A binder for this site on Hexacorallia mitochondrial glutaredoxin-2 has to cover a mixed surface, where leucines on neighbouring helices lie among charged side chains and exposed backbone. Burying the greasy parts pays, but polar groups that lose their water need new partners. All structures here are computed, and the effect of each change is inferred from those models, not measured.

The target sequence is: MAAARAALSFVEKAIKSHNVVVFSKTTCPFCIMAKQTLSEAGIQKMQVYEIETREDGADIQEALKSLTGRSTVPNVFIKGTSIGGGSETAELYQSGRLTEMLQEQGIIK

The starting antibody Fv is: VH: QVQLQESGPGLVKPSQTLSLTCSFSGFSLDDLLYGVGWIRQPSGKGLEWLAHITSLGFTHYNPSLKSRLTISKDTSKNQVSLKITSVTAADTAVYFCARRDIVSQSLDSWGQGTLVTVSS VL: DIQMTQSTSSLSASVGDRVTITCRASQSIGIDLNWYQQKPGKAVKLLIYWASKLESGVPSRFSGSGSGTDYTLTISSLQQEDFATYFCQQTDNMPYTFGQGTKLEIK

Modelled complex:
């Protein structure tokens, strides 16, 4: 209970405090692809949490599942809104919709 | 004390939109630990999960009805709404709202339910 | 979708009996299983969450067990107020599906 409350609060603070947040694992290929895609879209600053390196990593992953229904990494947030994982991020970029979204939100020019 | 109460039209004609409201007290959707879900039960039948919404506004829908469902919240009024478009007789049921514990995913407090009948 | 099967739709027992209600998932759901009690005209009550954890205020004669695909709800000494329909629900993956229910009738 206490660990779960702390993880939910951490996720809330993270996604409200940063324009772009990626919950990630360092060696996950989809996580690497998502971060590269976001960088190619023009994002200069993203907050990345490599959850496997954290003592609370499992609690964070469970909190993300509780909030979004997604238990996997990557889990990508733009202005507090979940856009999904690596595949969804790549699809949005390839269609031009990610760039439009980032421009509308004032994250890129 | 946690209390939830459903309100709805009682009778709806086929092809119309069914609108339901869940009014609750004893908790707030400012609290990250809670959400609200909607469940229905046709007469003499089992329970069917419809949708939920979290304090952060994340919504999830039963895919069997997804295109017809819209869930929304008004945190300041302690209310959650559900709309079901294009209703048929198959949508006749008792409709419940319930508080969702986000940690356990349990529905730990339920309303008494409201009957909605779809009839011409 | 994960199907939840309660193979027994109706069960008769006497006050004082030990009663077991079963629930099976179509795939592994770990401990992500809840049990609910429904009485006519009353709000549905949560009894058990995470397969075996007793909800606050629920009598200790109720217990849950199981993991993986097979789960049981046990009432160790049946009381008159336990006449109800019992539902399991999985919470491993959306949609969070319910079993069909088991109606417990007291002789």
């Amino acid at each position: 209970m206490a660990a779960a409350r702390a993880a939910l609060s951490f996720v809330e603070k993270a996604i409200k405090s940063h324009n772009v947040v990626v919950f990630s694992k360092t060696t996950c290929p989809f996580c690497i692809m998502a971060k590269q895609t976001l960088s190619e879209a023009g994002i200069q600053k993203m907050q990345v949490y490599e959850i496997e390196t954290r003592e609370d990593g499992a609690d964070i992953q469970e909190a993300l599942k509780s909030l979004t229904g997604r238990s996997t990494v990557p889990n990508v947030f733009i202005k507090g809104t979940s856009i999904g994982g690596g595949s969804e991020t790549a699809e949005l970029y390839q269609s031009g919709r990610l760039t439009e979204m980032l421009q509308e939100q004032g994250i890129i020019k | 004390q946690v209390q939830l109460q459903e309100s709805g039209p009682g009778l709806v004609k086929p092809s119309q939109t069914l609108s339901l409201t869940c009014s609750f007290s004893g908790f707030s959707l400012d609290d990250l630990l809670y959400g609200v879900g909607w469940i229905r039960q046709p007469s003499g039948k089992g329970l069917e999960w419809l949708a939920h919404i979290t304090s952060l506004g994340f919504t999830h829908y039963n895919p069997s009805l997804k295109s017809r469902l819209t869930i929304s919240k008004d945190t300041s009024k302690n209310q959650v709404s559900l709309k079901i478009t294009s209703v048929t007789a198959a949508d006749t049921a008792v409709y419940f709202c319930a508080r969702r514990d986000i940690v356990s995913q349990s529905l730990d407090s339920w309303g008494q339910g409201t009957l909605v009948t779809v009839s011409s | 979708d994960i199907q939840m099967t309660q193979s027994t739709s109706s069960l008769s027992a006497s006050v004082g009996d030990r009663v077991t209600i079963t629930c099976r998932a179509s795939q592994s759901i770990g401990i992500d299983l809840n049990w609910y009690q429904q009485k006519p005209g009353k709000a549905v009550k949560l009894l058990i969450y995470w397969a075996s954890k007793l909800e606050s205020g629920v009598p200790s004669r109720f217990s849950g067990s199981g993991s993986g695909t097979d789960y049981t709800l046990t009432i160790s000494s049946l009381q008159q107020e336990d006449f109800a329909t019992y539902f399991c629900q999985q919470t491993d993956n959306m949609p969070y599906t319910f079993g069909q229910g088991t109606k417990l009738e007291i002789k």

Numbering runs sequentially along each chain. Heavy-chain and light-chain residues are the binder's, and each step is compared with the parent, the best design so far.

We begin with heavy-chain H60→Y in CDR-H2, where histidine rests against target T68 and hydrogen-bonds to its backbone. Following this change, the target is predicted to be bound less well than by the parent. The variant has no reliable pose, though tyrosine may be too long to reproduce that bond.

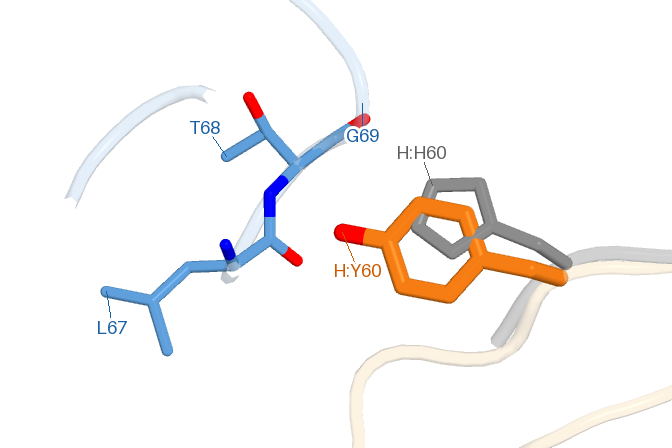
Heavy-chain H60→Y laid onto the parent's pose, with the old side chain gray, the new one orange, and target L67, T68 and G69 blue. Here and below, any dashes link polar atoms that lie close in one sampled model; the text follows the consensus of the predictions, so the two can differ.

Heavy-chain F58→V, in the same loop, replaces a ring lying against target L67, T68 and F77. It is a predicted loss for binding. No trustworthy pose emerges, but valine probably covers too little of this patch.

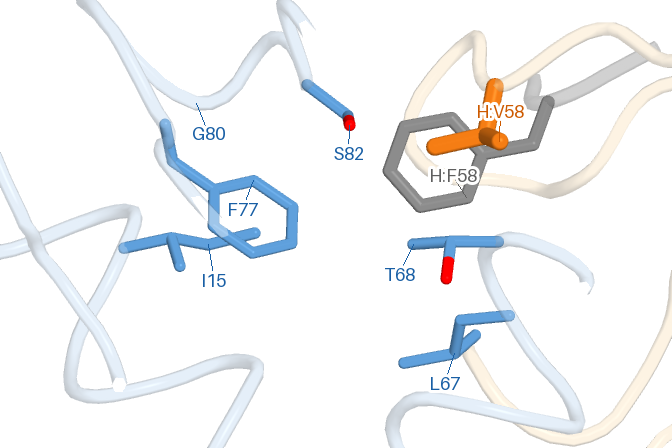
Heavy-chain F58→V beside target I15, L67, T68 and F77.

In CDR-H1, heavy-chain L32→V shortens a side chain touching target L8 and E12. With valine, the binder is expected to hold the target more avidly, and this becomes the parent. Valine touches the same residues, so the contacts do not explain the gain; it may simply fit more comfortably.

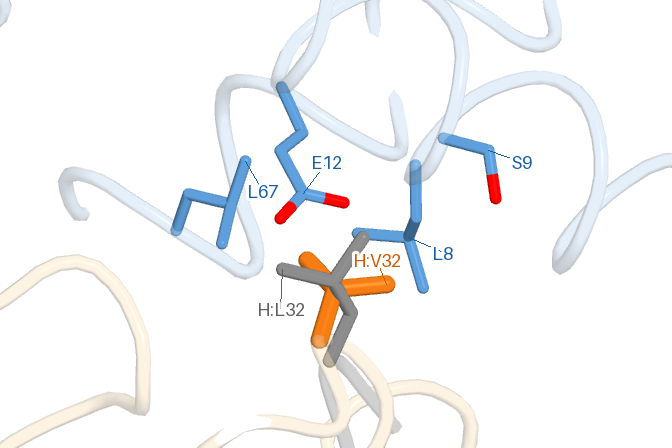
Heavy-chain L32→V beside target L8, S9 and E12.

The next step pairs heavy-chain L56→R in CDR-H2 with heavy-chain V103→L in CDR-H3. The original leucine meets target E12 and L67, and the valine meets target M1 and A4. Together the changes make predicted binding much weaker, and neither is kept. With no dependable pose and neither change tested alone, the blame cannot be assigned.

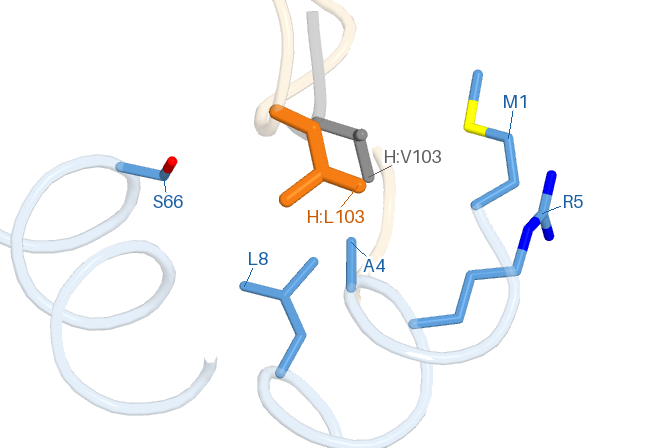
Heavy-chain V103→L laid onto the parent's pose, near target M1, A4 and R5.

Heavy-chain H60→F returns to the histidine bonded to the backbone of target T68. The thing to know is that it greatly weakens the computed interaction. The pose is uncertain, but phenylalanine cannot make that hydrogen bond, and like tyrosine it may be too bulky.

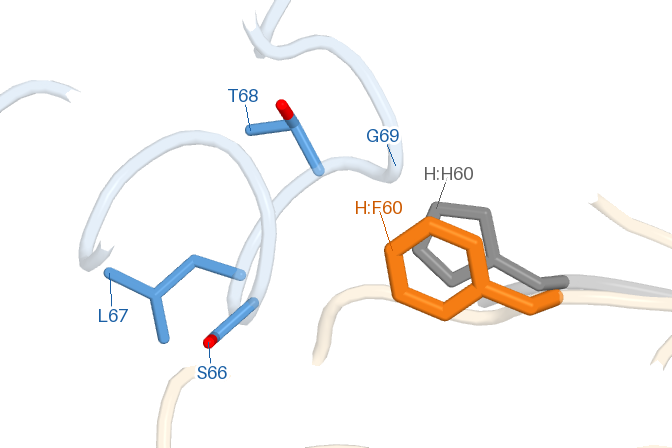
Heavy-chain H60→F beside target L67, T68 and G69.

Heavy-chain V32→W puts an indole where valine meets target L8 and E12. Following it, the target is expected to be bound far less well. The model cannot place this variant reliably; crowding against the helix is a plausible cause.

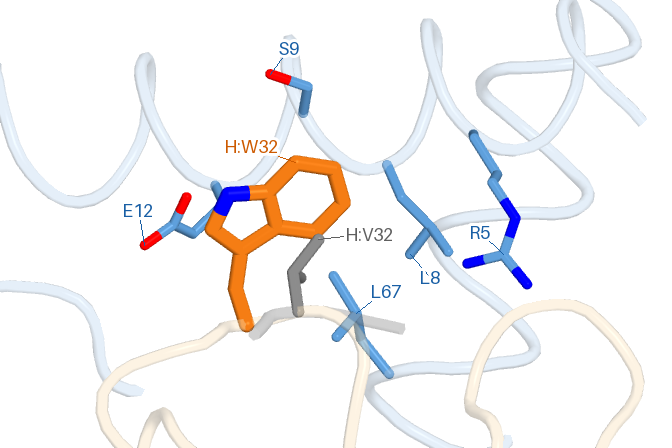
Heavy-chain V32→W beside target R5, L8, S9 and E12.

Next door, heavy-chain L33→N replaces a leucine leaning on target R5. This is a large predicted gain for binding and is carried forward. Asparagine stays against R5 and hydrogen-bonds to it, while heavy-chain D101 gains a salt bridge to the same arginine. Further off, heavy-chain T54 now touches target L67, and heavy-chain H60 bonds to that leucine's backbone. A polar neighbour probably suits the guanidinium better and lets the loops settle.

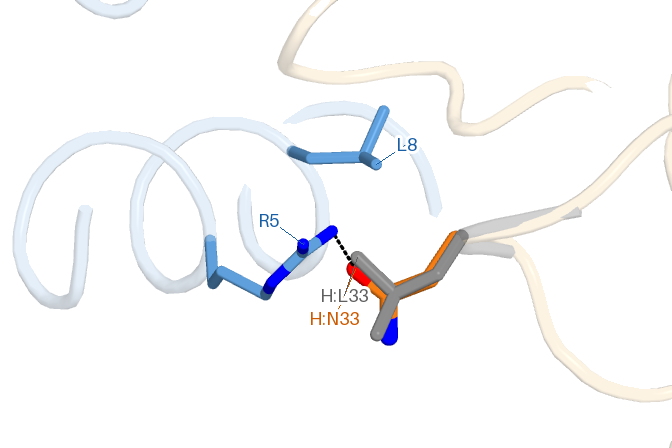
Heavy-chain L33→N beside target R5 and L8.

Heavy-chain D101→E lengthens the CDR-H3 acid now paired with target R5. With glutamate, the binder is predicted to bind less avidly. The salt bridge survives, so the contacts give no clear reason, although ordering a longer side chain may cost more.

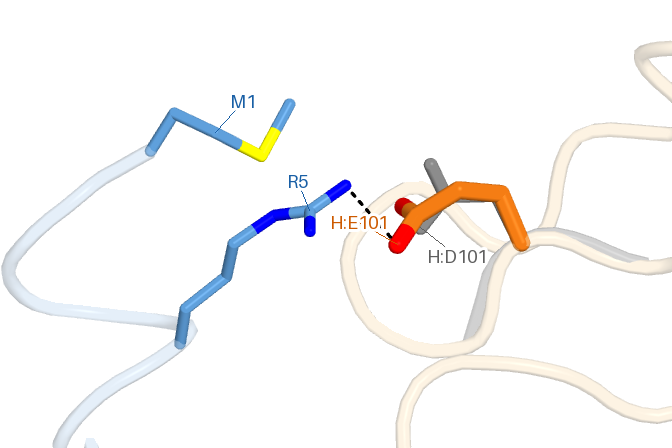
Heavy-chain D101→E beside target M1 and R5.

Heavy-chain F58→E puts an acid in place of the ring, which now touches target I15, L67, T68 and F77. It makes modelled binding weaker. The binder adopts a different pose, in which glutamate touches target T68, forms a salt bridge with target R70 and hydrogen-bonds to target S82. These polar contacts apparently fail to repay the lost hydrophobic burial.

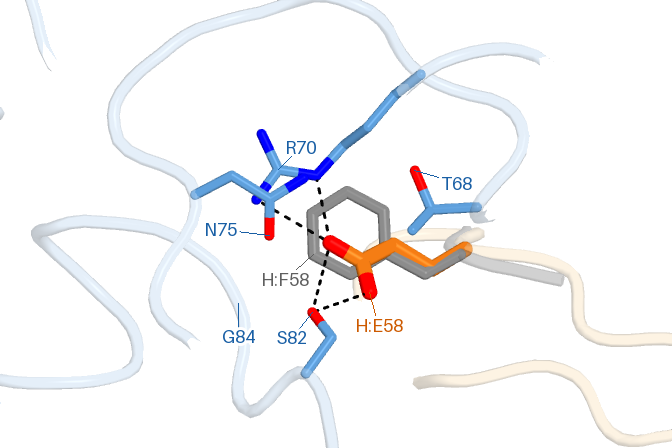
Heavy-chain F58→E, with the parent laid onto the new pose, near target T68, R70 and S82.

Heavy-chain V32→L restores the starting residue where valine contacts target L8 and E12. What matters is that it sharply weakens the predicted interaction. Leucine keeps those neighbours and adds target S9, but heavy-chain F58 loses touch with target T68. The extra length may prop the binder away from its best seating.

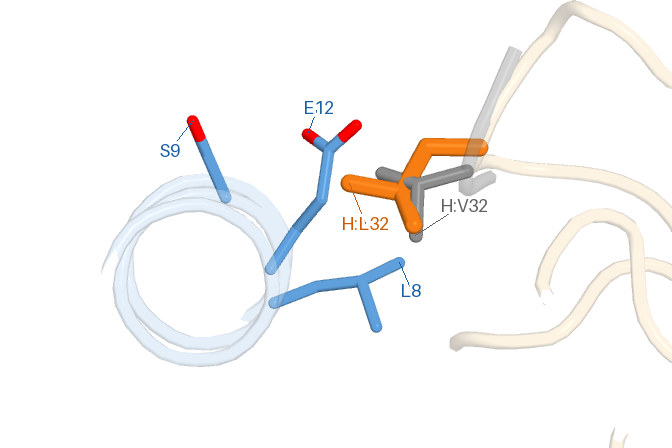
Heavy-chain V32→L beside target L8, S9 and E12.

Heavy-chain I102→F alters a CDR-H3 residue nestled among target L8, S66 and L67, with its own backbone hydrogen-bonded to that serine. Following the change, the target is predicted to be held far more weakly. No convincing pose is found; the rigid ring may not fit between the helices.

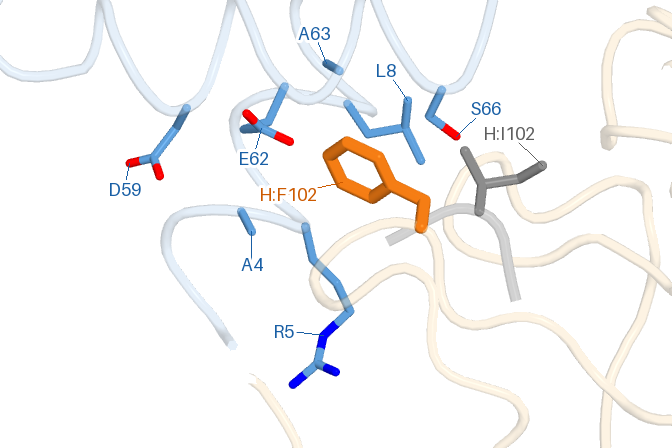
Heavy-chain I102→F beside target A4, R5, L8 and S66.

Heavy-chain D101→T removes the charge facing target R5. It is a large loss for computed binding. Threonine makes no lasting target contact, heavy-chain V103 leaves target R5, and heavy-chain H60 loses its bond to the backbone of target L67. Heavy-chain Q105 gains a bond to the backbone of target S66, evidently too little to compensate. The salt bridge seems to steady more than its own surroundings.

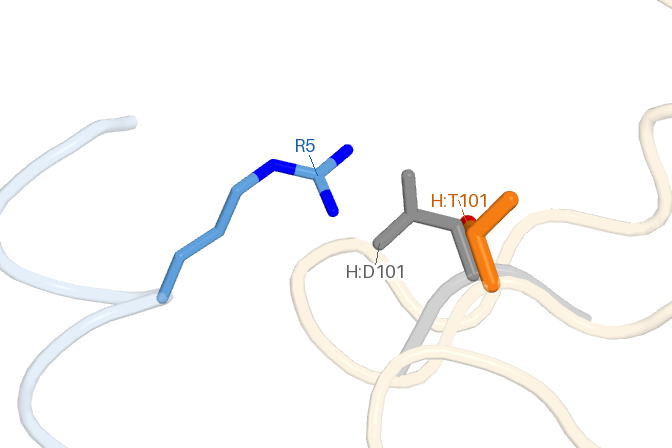
Heavy-chain D101→T beside target R5.

Heavy-chain F58→W enlarges the ring against target I15, L67, T68 and F77. With tryptophan, the binder is expected to bind much less avidly. The indole keeps those partners, but heavy-chain T54 and L56 both lose target L67, suggesting that it pushes its own loop away.

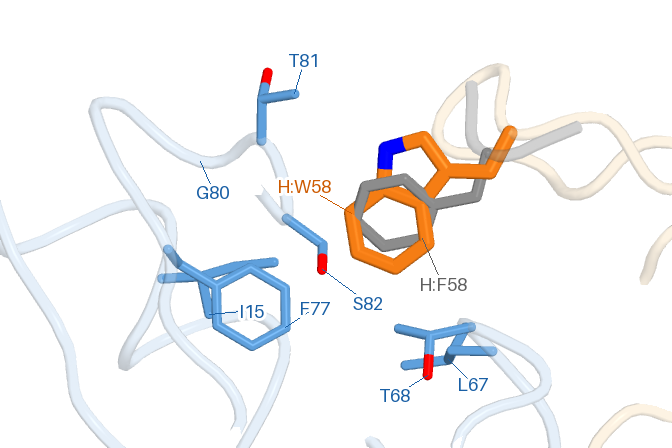
Heavy-chain F58→W beside target I15, L67, T68 and F77.

Heavy-chain F58→R offers the same largely nonpolar patch a cation in place of phenylalanine. This makes predicted binding far weaker. There is no secure pose to inspect, but burying an unpaired charge would be costly.

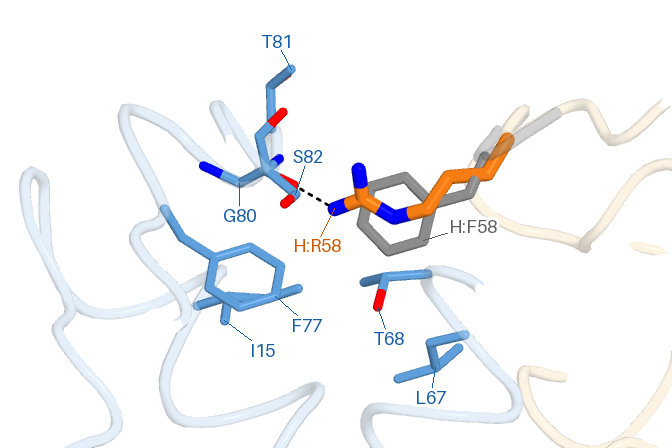
Heavy-chain F58→R beside target I15, L67, F77 and S82.

Heavy-chain H60→N comes together with heavy-chain Q105→R in CDR-H3. In the parent, histidine touches target T68 and bonds to the backbone of target L67, while glutamine rests on target S66. The point to take is that the pair strengthens the modelled interaction, and both changes are kept. Asparagine hydrogen-bonds to the backbone of target T68. Arginine forms a salt bridge with target E62 and hydrogen-bonds to its backbone and to target S66, although it also lies against the like-charged target K65. Light-chain M94 picks up target G69. The new polar contacts plausibly outweigh the repulsion, but neither change can be credited alone.

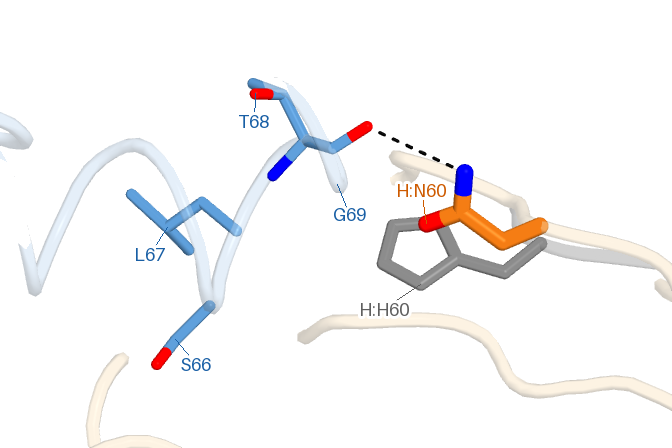
Heavy-chain H60→N beside target S66, L67, T68 and G69.

On this new parent, heavy-chain F58→R replaces a ring touching target I15, L67, T68, F77 and now S82. Following it, the target is again predicted to be bound far less well, so phenylalanine stays. The pose is once more unresolved, and the patch presumably remains a poor home for a charge.

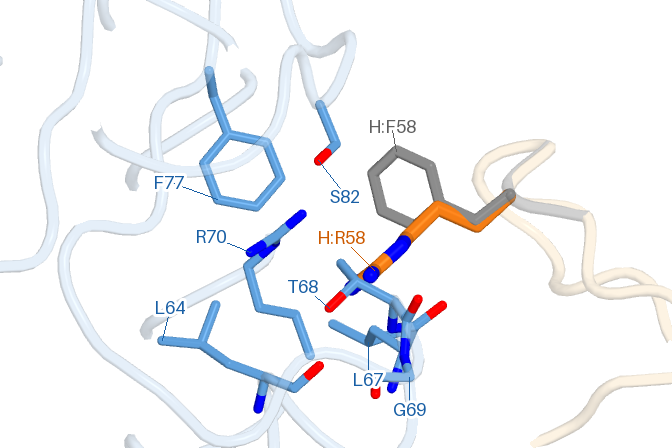
Heavy-chain F58→R laid onto the parent's pose, near target L67, T68, F77 and S82.

The best design overall carries heavy-chain L32→V, L33→N, H60→N and Q105→R. It is predicted to bind far better than the start, with a confidently modelled interface.

Its sequence is: VH: QVQLQESGPGLVKPSQTLSLTCSFSGFSLDDVNYGVGWIRQPSGKGLEWLAHITSLGFTNYNPSLKSRLTISKDTSKNQVSLKITSVTAADTAVYFCARRDIVSRSLDSWGQGTLVTVSS VL: DIQMTQSTSSLSASVGDRVTITCRASQSIGIDLNWYQQKPGKAVKLLIYWASKLESGVPSRFSGSGSGTDYTLTISSLQQEDFATYFCQQTDNMPYTFGQGTKLEIK

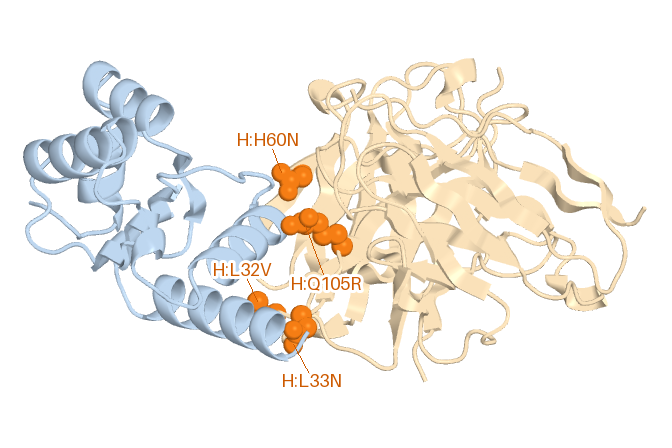
The whole final complex, with the target pale blue, the binder pale orange and the side chains that differ from the start as orange spheres.

The predictions favor a closely fitted hydrophobic centre with polar partners around it. Heavy-chain F58 covers the patch around target I15, L67 and F77, and does better than the smaller, larger and charged replacements tried. Against target L8, the models prefer compact branched side chains, heavy-chain V32 and I102. Target R5 is best served by an amide at heavy-chain 33 and a short acid at heavy-chain 101.

Along the other edge, heavy-chain N60 and R105 are favored as a pair, engaging the backbone of target T68 and target E62 and S66. Light-chain D32 and D92 form salt bridges with target K65, and light-chain Y49 and W50 cover target M1, though none of these was varied. The predictions argue against larger aromatic rings at heavy-chain 32, 58, 60 and 102, against either charge at heavy-chain 58, and against leaving target R5 without its acid.